# Shaping a minibinder for a Panagrolaimus ubiquitin-like domain

The starting design is a 63-residue minibinder that lays its first strand alongside a strand of the target, a ubiquitin-like domain-containing protein from Panagrolaimus, and rests its second helix on the neighboring surface.

Target sequence: MTGDRPMAIGREAADLVFLEVHRYKNRFFVSVHKDSTVSDVKNMLNSVIDAEGKRMELFRQYGSHEKHSKLNDKSALTTCGFQPDNATPDRPAVVVLTFNDEDPLHVINKHRP

Starting binder: QSFFNPLIEVTEDDGKPIVKIYNPGSKKKELSFPLDAFEKILKELSGKFPEKEYKAILRRLLQ

Computed backbone of the complex, before any changes:
């Protein structure tokens, strides 16, 4: 892991996954290397969200059926099923962000297209 | 000549959608502007953003 320099998104787009993170009316658009861990994504989100000591969890959202599964901190995004060809800028993969023991179904915004 | 990797938040301020762009990745909020101004801002930051990728996101949000 030698990527301490600013990311060269235009040159490495084939290795990026694009995530759309949902919490109520908030949407966060995050791009990370496909080998990044869920913990890396949580660290990025924690850097801009004032979580105030709350525990962040991320859930993969499946299709339109509102089915969710919790993402493991140590898992690489590819292990979670995210790939550059299914998590694109045009169709980012949807992830739900909860704090503490919130139910991901309660924090999703069903009225957003 | 690397692009930095911004984090983009879309939220509401007084019922109106706004966009916040955080510089570079782990920093706190840096820019805030109305969602409909986002495309213009991306053009002004060309060469510093993956403009085409983020324009696709913007157009999805504006429909």
């Amino acid at each position: 892991m030698t990527g301490d320099r600013p990311m060269a998104i235009g040159r490495e787009a084939a290795d990026l996954v694009f995530l759309e993170v949902h919490r109520y009316k908030n949407r966060f658009f995050v791009s990370v290397h496909k080998d990044s861990t869920v913990s890396d994504v949580k660290n990025m989100l924690n850097s801009v969200i004032d979580a105030e000591g709350k525990r962040m969890e991320l859930f993969r959202q499946y299709g339109s059926h509102e089915k969710h599964s919790k993402l493991n901190d140590k898992s690489a995004l590819t292990t979670c099923g995210f790939q550059p060809d299914n998590a694109t800028p045009d169709r980012p993969a949807v992830v739900v962000l909860t704090f503490n023991d919130e139910d991901p179904l309660h924090v999703i915004n069903k009225h957003r297209p | 000549q690397s692009f930095f990797n911004p984090l983009i938040e879309v939220t509401e301020d007084d019922g109106k959608p706004i966009v916040k762009i955080y510089n570079p990745g782990s920093k706190k909020k840096e820019l805030s502007f109305p969602l409909d101004a986002f495309e213009k801002i991306l053009k002004e930051l060309s060469g510093k953003f993956p403009e085409k990728e983020y324009k696709a996101i913007l157009r999805r949000l504006l429909q």

Binder I8 and V10 form backbone hydrogen bonds with target F29 and R27. Binder L7 and Y22 touch a target helix, while binder E12 and R60 form salt bridges with target K25 and E20. Below, residues belong to the binder unless marked as the target's.

Every structure here, and every gain, loss or tie, is computed rather than measured.

## 1. L61→A

Q: Could you check whether L61→A gives the target a stronger partner than the starting design?

A: Yes, a stronger partner is predicted. In the second helix, alanine keeps leucine's contact with target F29 and adds a backbone hydrogen bond to target R27. I57 also reaches target F18, and R60 meets target F29, so the smaller side chain may let the helix settle closer. This design becomes the running best.

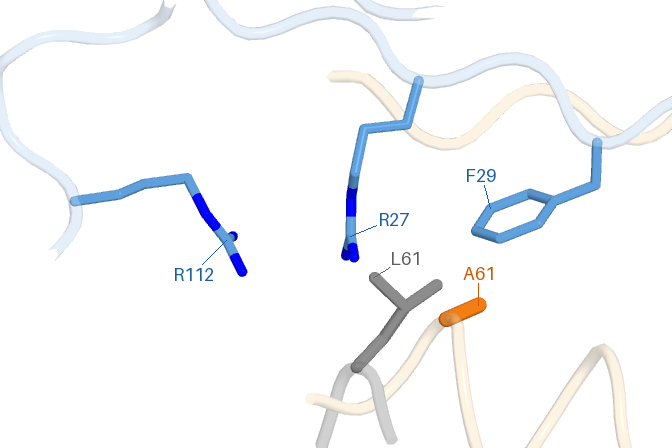
L61→A near target R27, F29 and R112, with the old side chain gray, the new one orange and target residues blue. Dashes in these pictures mark polar contacts in a single prediction; the text goes by what most predictions agree on, which may be fewer bonds.

## 2. E9→V

Q: If E9→V were made, would binding suffer?

A: No, predicted binding improves. Both side chains lie against target F28 from the first strand, but nonpolar, strand-favoring valine probably suits that aromatic neighbor better. F4 gains contact with target M44 and F49 with target L16, while L7 leaves target F28. The swap is carried forward.

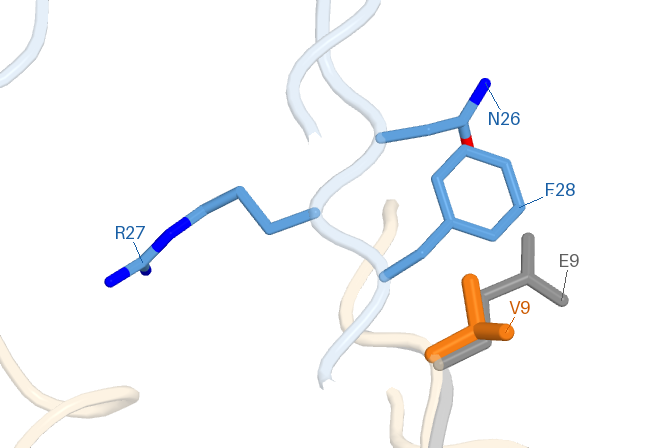
E9→V beside target N26, R27 and F28.

## 3. E53→F

Q: Would you expect E53→F to loosen the binder's hold?

A: Yes, the modelled hold loosens sharply. Glutamate in the second helix touches target F18 and P89, and phenylalanine adds target F29, V30 and P92. However, the binder shifts, and F4, F49 and A56 lose contacts. The bulky ring may win its place at the expense of the wider fit. E53 stays.

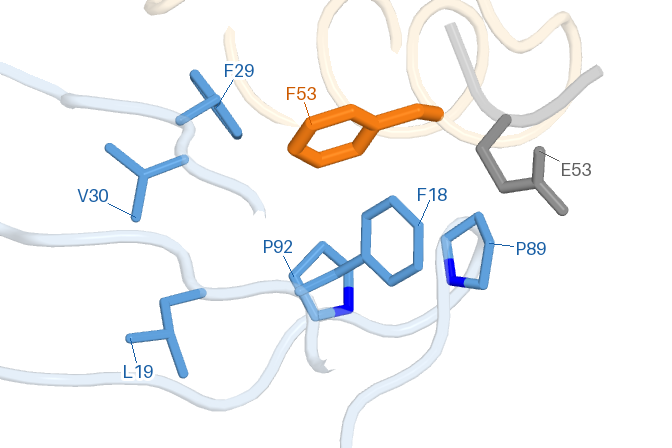
E53→F among target F18, F29, V30, P89 and P92, with the old binder laid onto the new pose.

## 4. V10→I

Q: Does V10→I weaken or strengthen the grip?

A: It weakens the predicted grip. Isoleucine preserves the first strand's backbone bond to target R27 and the contact with target F29, but the binder moves and F4, F49 and I57 lose contacts. There may be little room for an extra carbon, and V10 stays.

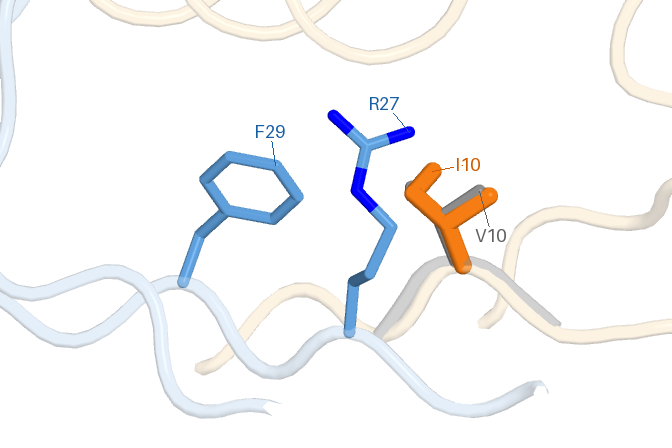
V10→I beside target R27 and F29.

## 5. N5→L and L62→Q

Q: Do N5→L and L62→Q give the target a stronger partner than the running best?

A: No, a roughly equivalent one is predicted. Loop residue 5 trades hydrogen bonds with target S31 for packing against target F18 and S31, possibly an even exchange. Residue 62, in the second helix, has no lasting target contact in either form. Neither swap is kept.

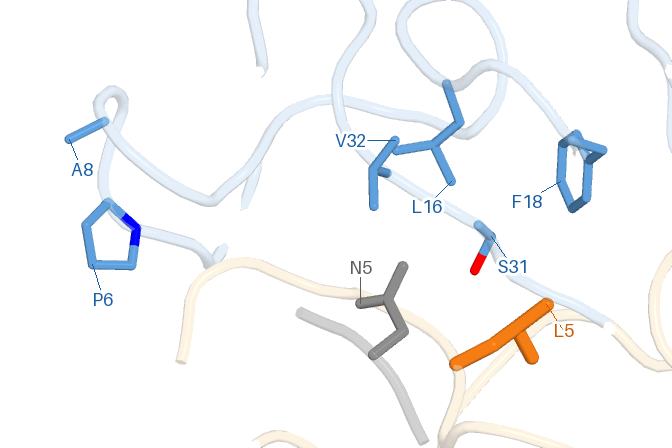
N5→L near target L16, F18 and S31.

## 6. V10→Q and A61→E

Q: If V10→Q and A61→E were made together, would binding suffer?

A: Yes, predicted binding suffers badly, and the binder cannot be placed reliably. V10 and A61 both touch target F29, so larger polar groups may fit poorly around that ring. Neither swap can be blamed alone, and both are dropped.

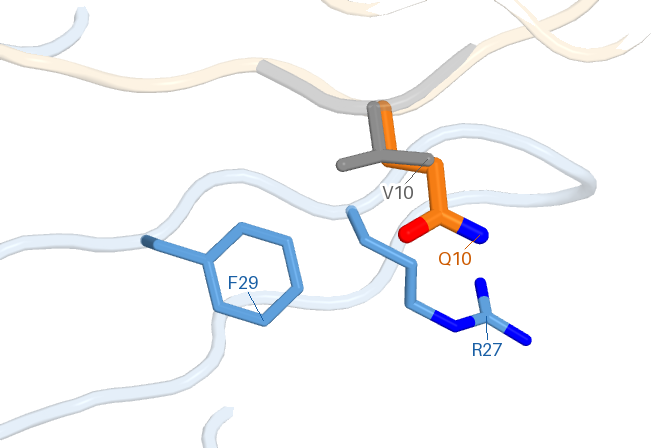
V10→Q with target R27 and F29.

## 7. I8→P

Q: Would you expect I8→P to loosen the hold?

A: Yes, the computed hold is far looser. A backbone bond to target F29 survives, and proline even rests against that residue, but the pose changes and F4, F49 and I57 lose contacts. Proline lacks an amide hydrogen and restricts the backbone, which probably distorts the first strand. I8 stays.

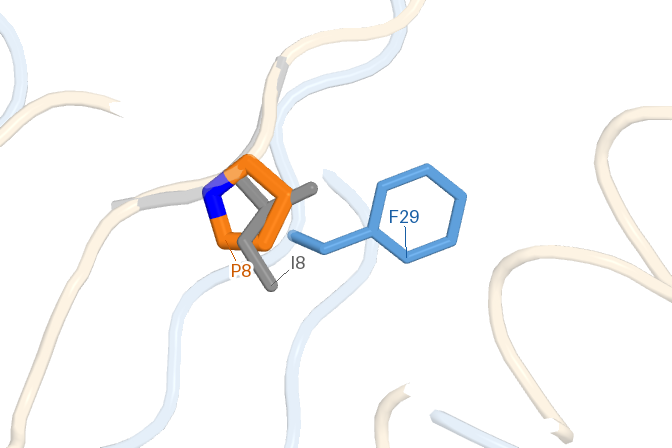
I8→P beside target F29.

## 8. Y22→M and P24→S

Q: Can you tell whether Y22→M with P24→S weakens or strengthens the grip?

A: The pair weakens the modelled grip. Methionine keeps the second strand's contact with target V48, and serine in the following loop newly reaches target M44, which F4 leaves as the binder shifts. Losing tyrosine's broad ring or proline's stiffness could be responsible. Both swaps are set aside.

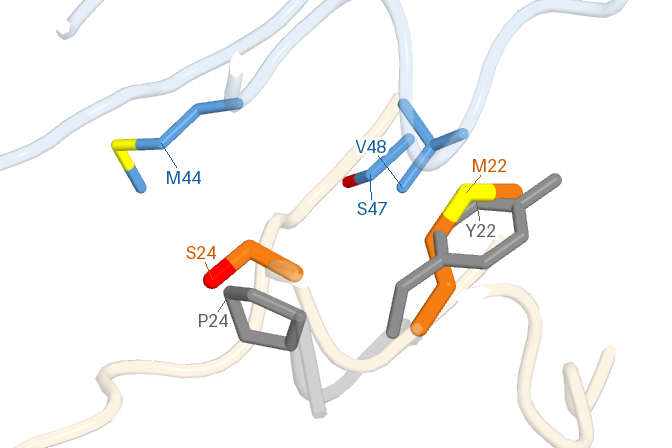
Y22→M and P24→S near target M44, S47 and V48.

## 9. E12→A

Q: Does E12→A give the target a stronger partner?

A: No, a much weaker one is predicted. Alanine still touches target K25 from the first strand but cannot replace glutamate's salt bridge, and the binder shifts. The charge pairing appears to matter more than simple contact, so E12 stays.

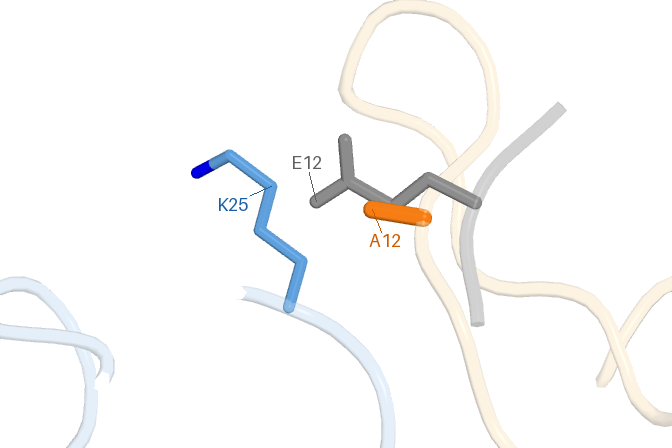
E12→A beside target K25.

## 10. V10→D

Q: If V10→D were made, would binding suffer?

A: Yes, computed binding suffers greatly. Aspartate only grazes target K25 and N26, giving up valine's backbone bond to target R27 and its packing against target F29. I8 loses its backbone bond too. A charged residue that favors strands poorly seems to unzip the pairing, and the swap is discarded.

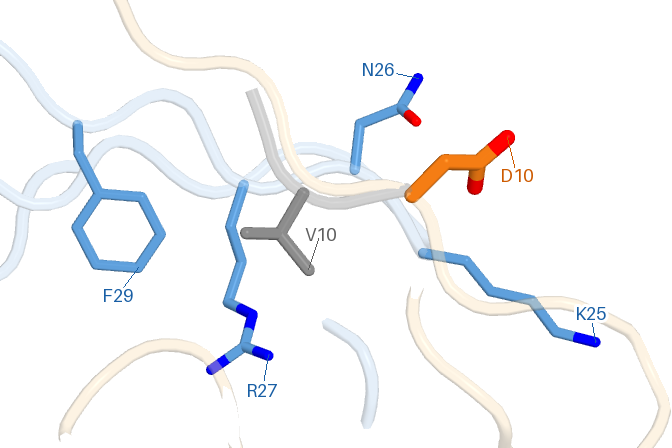
V10→D near target K25, N26, R27 and F29.

## 11. T11→S and F49→M

Q: Would you expect T11→S with F49→M to loosen the hold?

A: No, the predicted hold tightens. Serine keeps the first strand's hydrogen bond to target N26. In a loop, phenylalanine lies against target R11 and L16, whereas methionine only brushes that arginine. The binder shifts, and target R11 now meets P50 and forms a salt bridge with E53. That bridge may explain the gain, though neither swap is tested alone. Both join the running best.

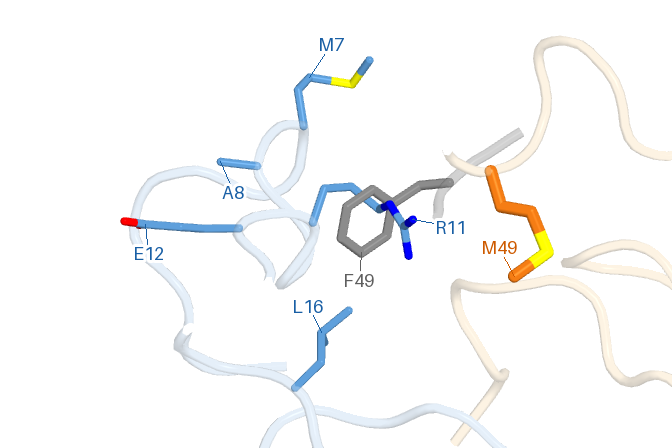
F49→M near target R11 and L16.

## 12. E53→F

Q: On this new running best, does E53→F weaken or strengthen the grip?

A: It greatly weakens the modelled grip. The ring again reaches target F29, V30 and P92, but now it also removes the salt bridge with target R11. As the binder moves, S11 and R60 lose hydrogen bonds. Extra packing apparently cannot repay the disruption, and E53 stays.

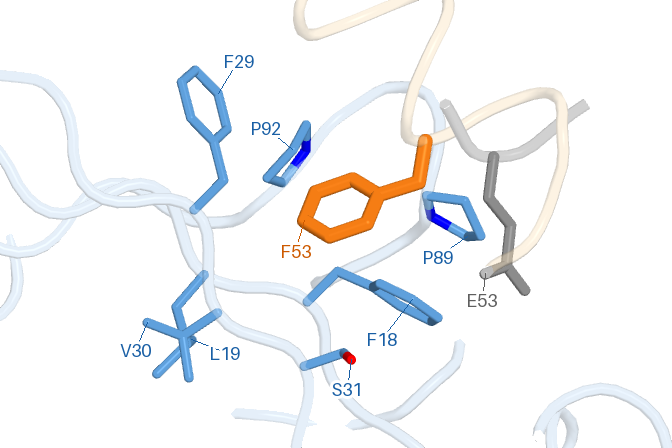
E53→F among target F18, F29, V30, P89 and P92.

## 13. P50→E

Q: Could you check whether P50→E makes a stronger partner?

A: No, the predicted strength is about the same. Proline's contact with target R11 disappears, and glutamate finds no steady replacement, suggesting that this loop contact contributes little. The swap is not kept.

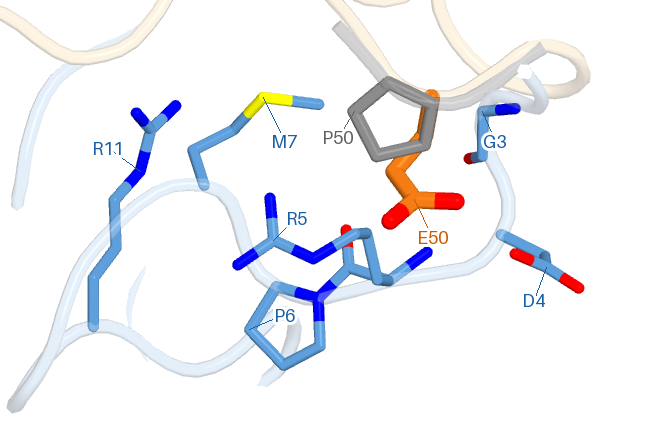
P50→E near target R5, M7 and R11.

## 14. R60→E

Q: If R60→E were made, would binding suffer?

A: Yes, predicted binding suffers severely, and no dependable pose emerges. From the second helix, arginine forms a salt bridge with target E20, lies against target F29 and P92, and makes a backbone hydrogen bond to target R27. Reversing its charge probably turns attraction to the target glutamate into repulsion. R60 stays.

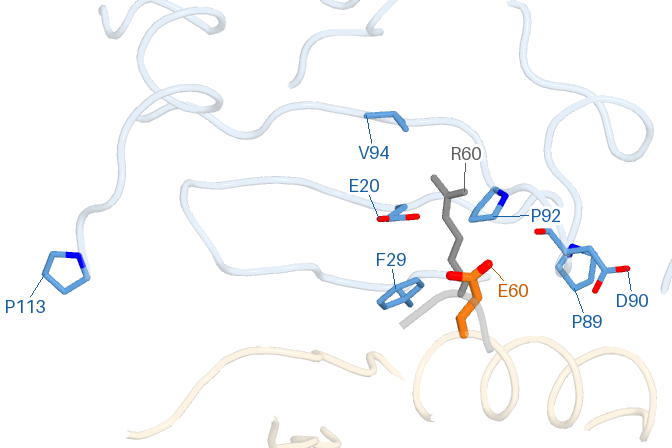
R60→E with target E20, F29 and P92.

## 15. R60→L

Q: Would you expect R60→L to loosen the hold?

A: Yes, the computed hold loosens drastically, again without a trustworthy pose. Leucine brings no negative charge, so repulsion alone cannot explain both results. Arginine's reach and its bridge to target E20 are the likely shared losses. The swap is dropped.

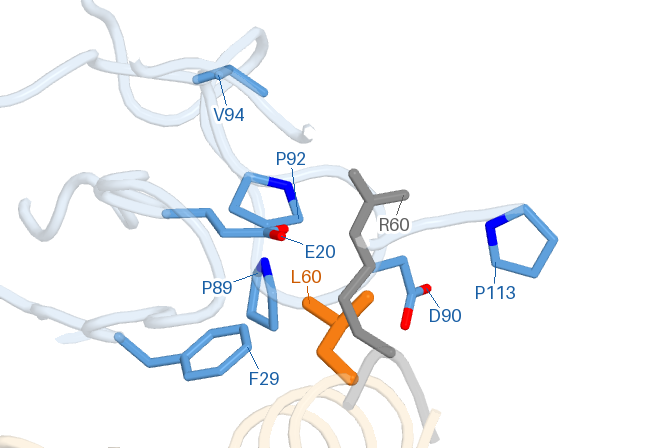
R60→L with target E20, F29 and P92.

## 16. F4→L

Q: Does F4→L weaken or strengthen the grip?

A: Neither, the predicted grip is essentially unchanged. Phenylalanine in this early loop touches target M1, while leucine just skims target A8 and I9. The ring seems dispensable, but with no gain the running best keeps F4.

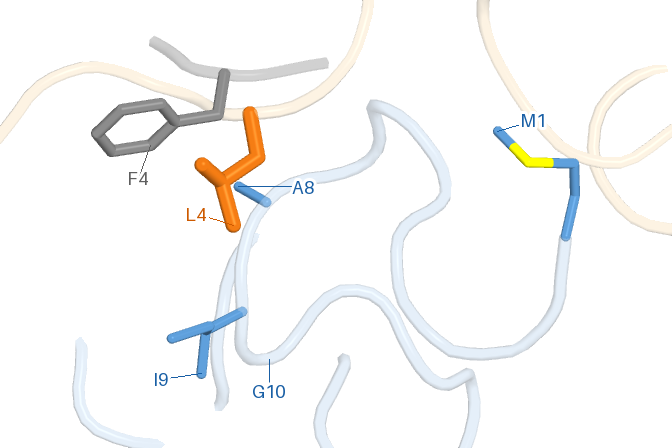
F4→L near target M1, A8 and I9.

## 17. I21→L and P24→F

Q: Do I21→L and P24→F give the target a stronger partner?

A: No, a far weaker one is predicted. Residue 21 in the second strand makes no steady target contact either way. Phenylalanine in the loop gains target M44, but N5 and S11 each lose a hydrogen bond. Altered internal packing or a changed loop shape could be the cause, and both swaps are discarded.

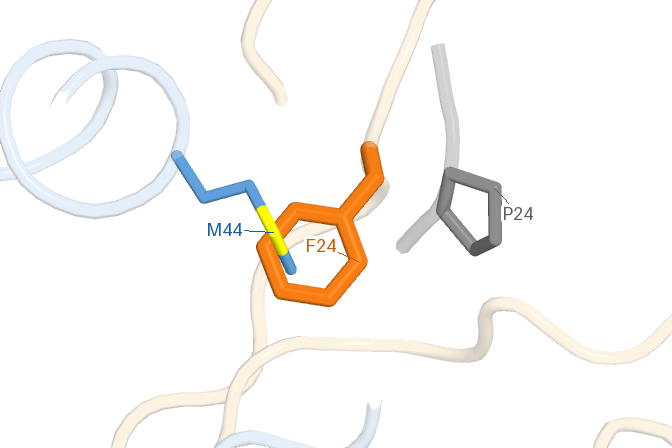
P24→F beside target M44.

## 18. K28→G

Q: If K28→G were made, would binding suffer?

A: Yes, modelled binding suffers heavily. This loop lysine hardly reaches target S47, and glycine has no lasting contact, so the contacts do not explain so large a loss. Glycine may make the loop too flexible. K28 stays.

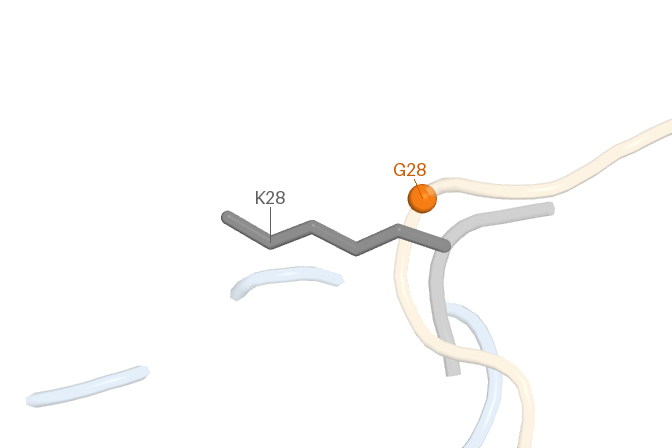
K28→G with the old binder laid onto the new pose and no target residue close enough to draw.

## 19. E53→R

Q: Would you expect E53→R to loosen the hold?

A: Yes, the predicted hold is much looser. Arginine still touches target F18 and adds hydrogen bonds to target S31 and the backbone of target F29. However, the bridge to target R11 and the contact with target P89 vanish as the binder shifts. Like phenylalanine, arginine may be too bulky here, and its charge may repel target R11. E53 stays.

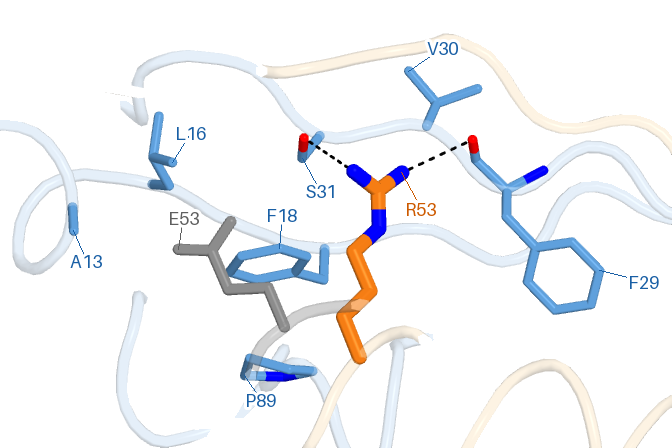
E53→R near target F18, F29, S31 and P89.

## What this target wants

The overall best is design 11, which carries L61→A, E9→V, T11→S and F49→M. It is predicted to bind far better than the starting design, with a confidently modelled interface.

Final binder: QSFFNPLIVVSEDDGKPIVKIYNPGSKKKELSFPLDAFEKILKELSGKMPEKEYKAILRRALQ

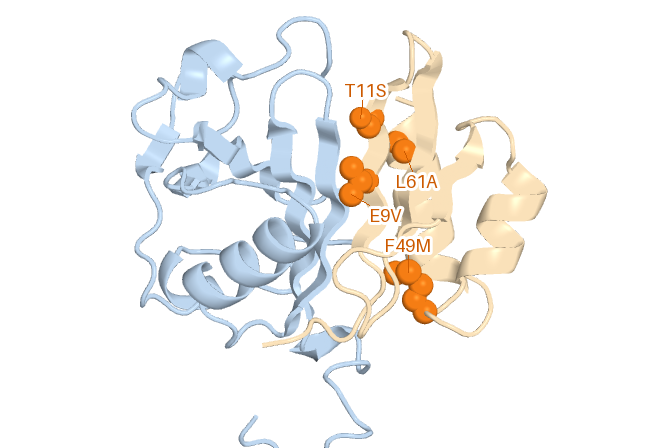
The final complex, with the target pale blue, the binder pale orange and side chains that differ from the start as orange spheres.

The predictions favor an undistorted first strand, with I8 and V10 paired to the backbone of target F29 and R27. They prefer nonpolar valine at position 9 against target F28, valine over isoleucine or aspartate at position 10, and an acidic residue at position 12 facing target K25. Serine and threonine at position 11 can each bond to target N26.

On the second helix, they favor small alanine at position 61 beside target F29, arginine at position 60 for target E20, and glutamate at position 53 near target R11, F18 and P89. I57 also covers target F29, while L7 and Y22 cover target V48.

Positions 4, 5, 50 and 62 appear tolerant of the swaps tried. The predictions argue against proline in the paired strand, glycine at position 28, bulky residues at position 53 and removal of the salt bridges. They also suggest caution with P24, although it is only changed alongside other residues. An added contact is worth judging by what it does to the rest of the predicted interface.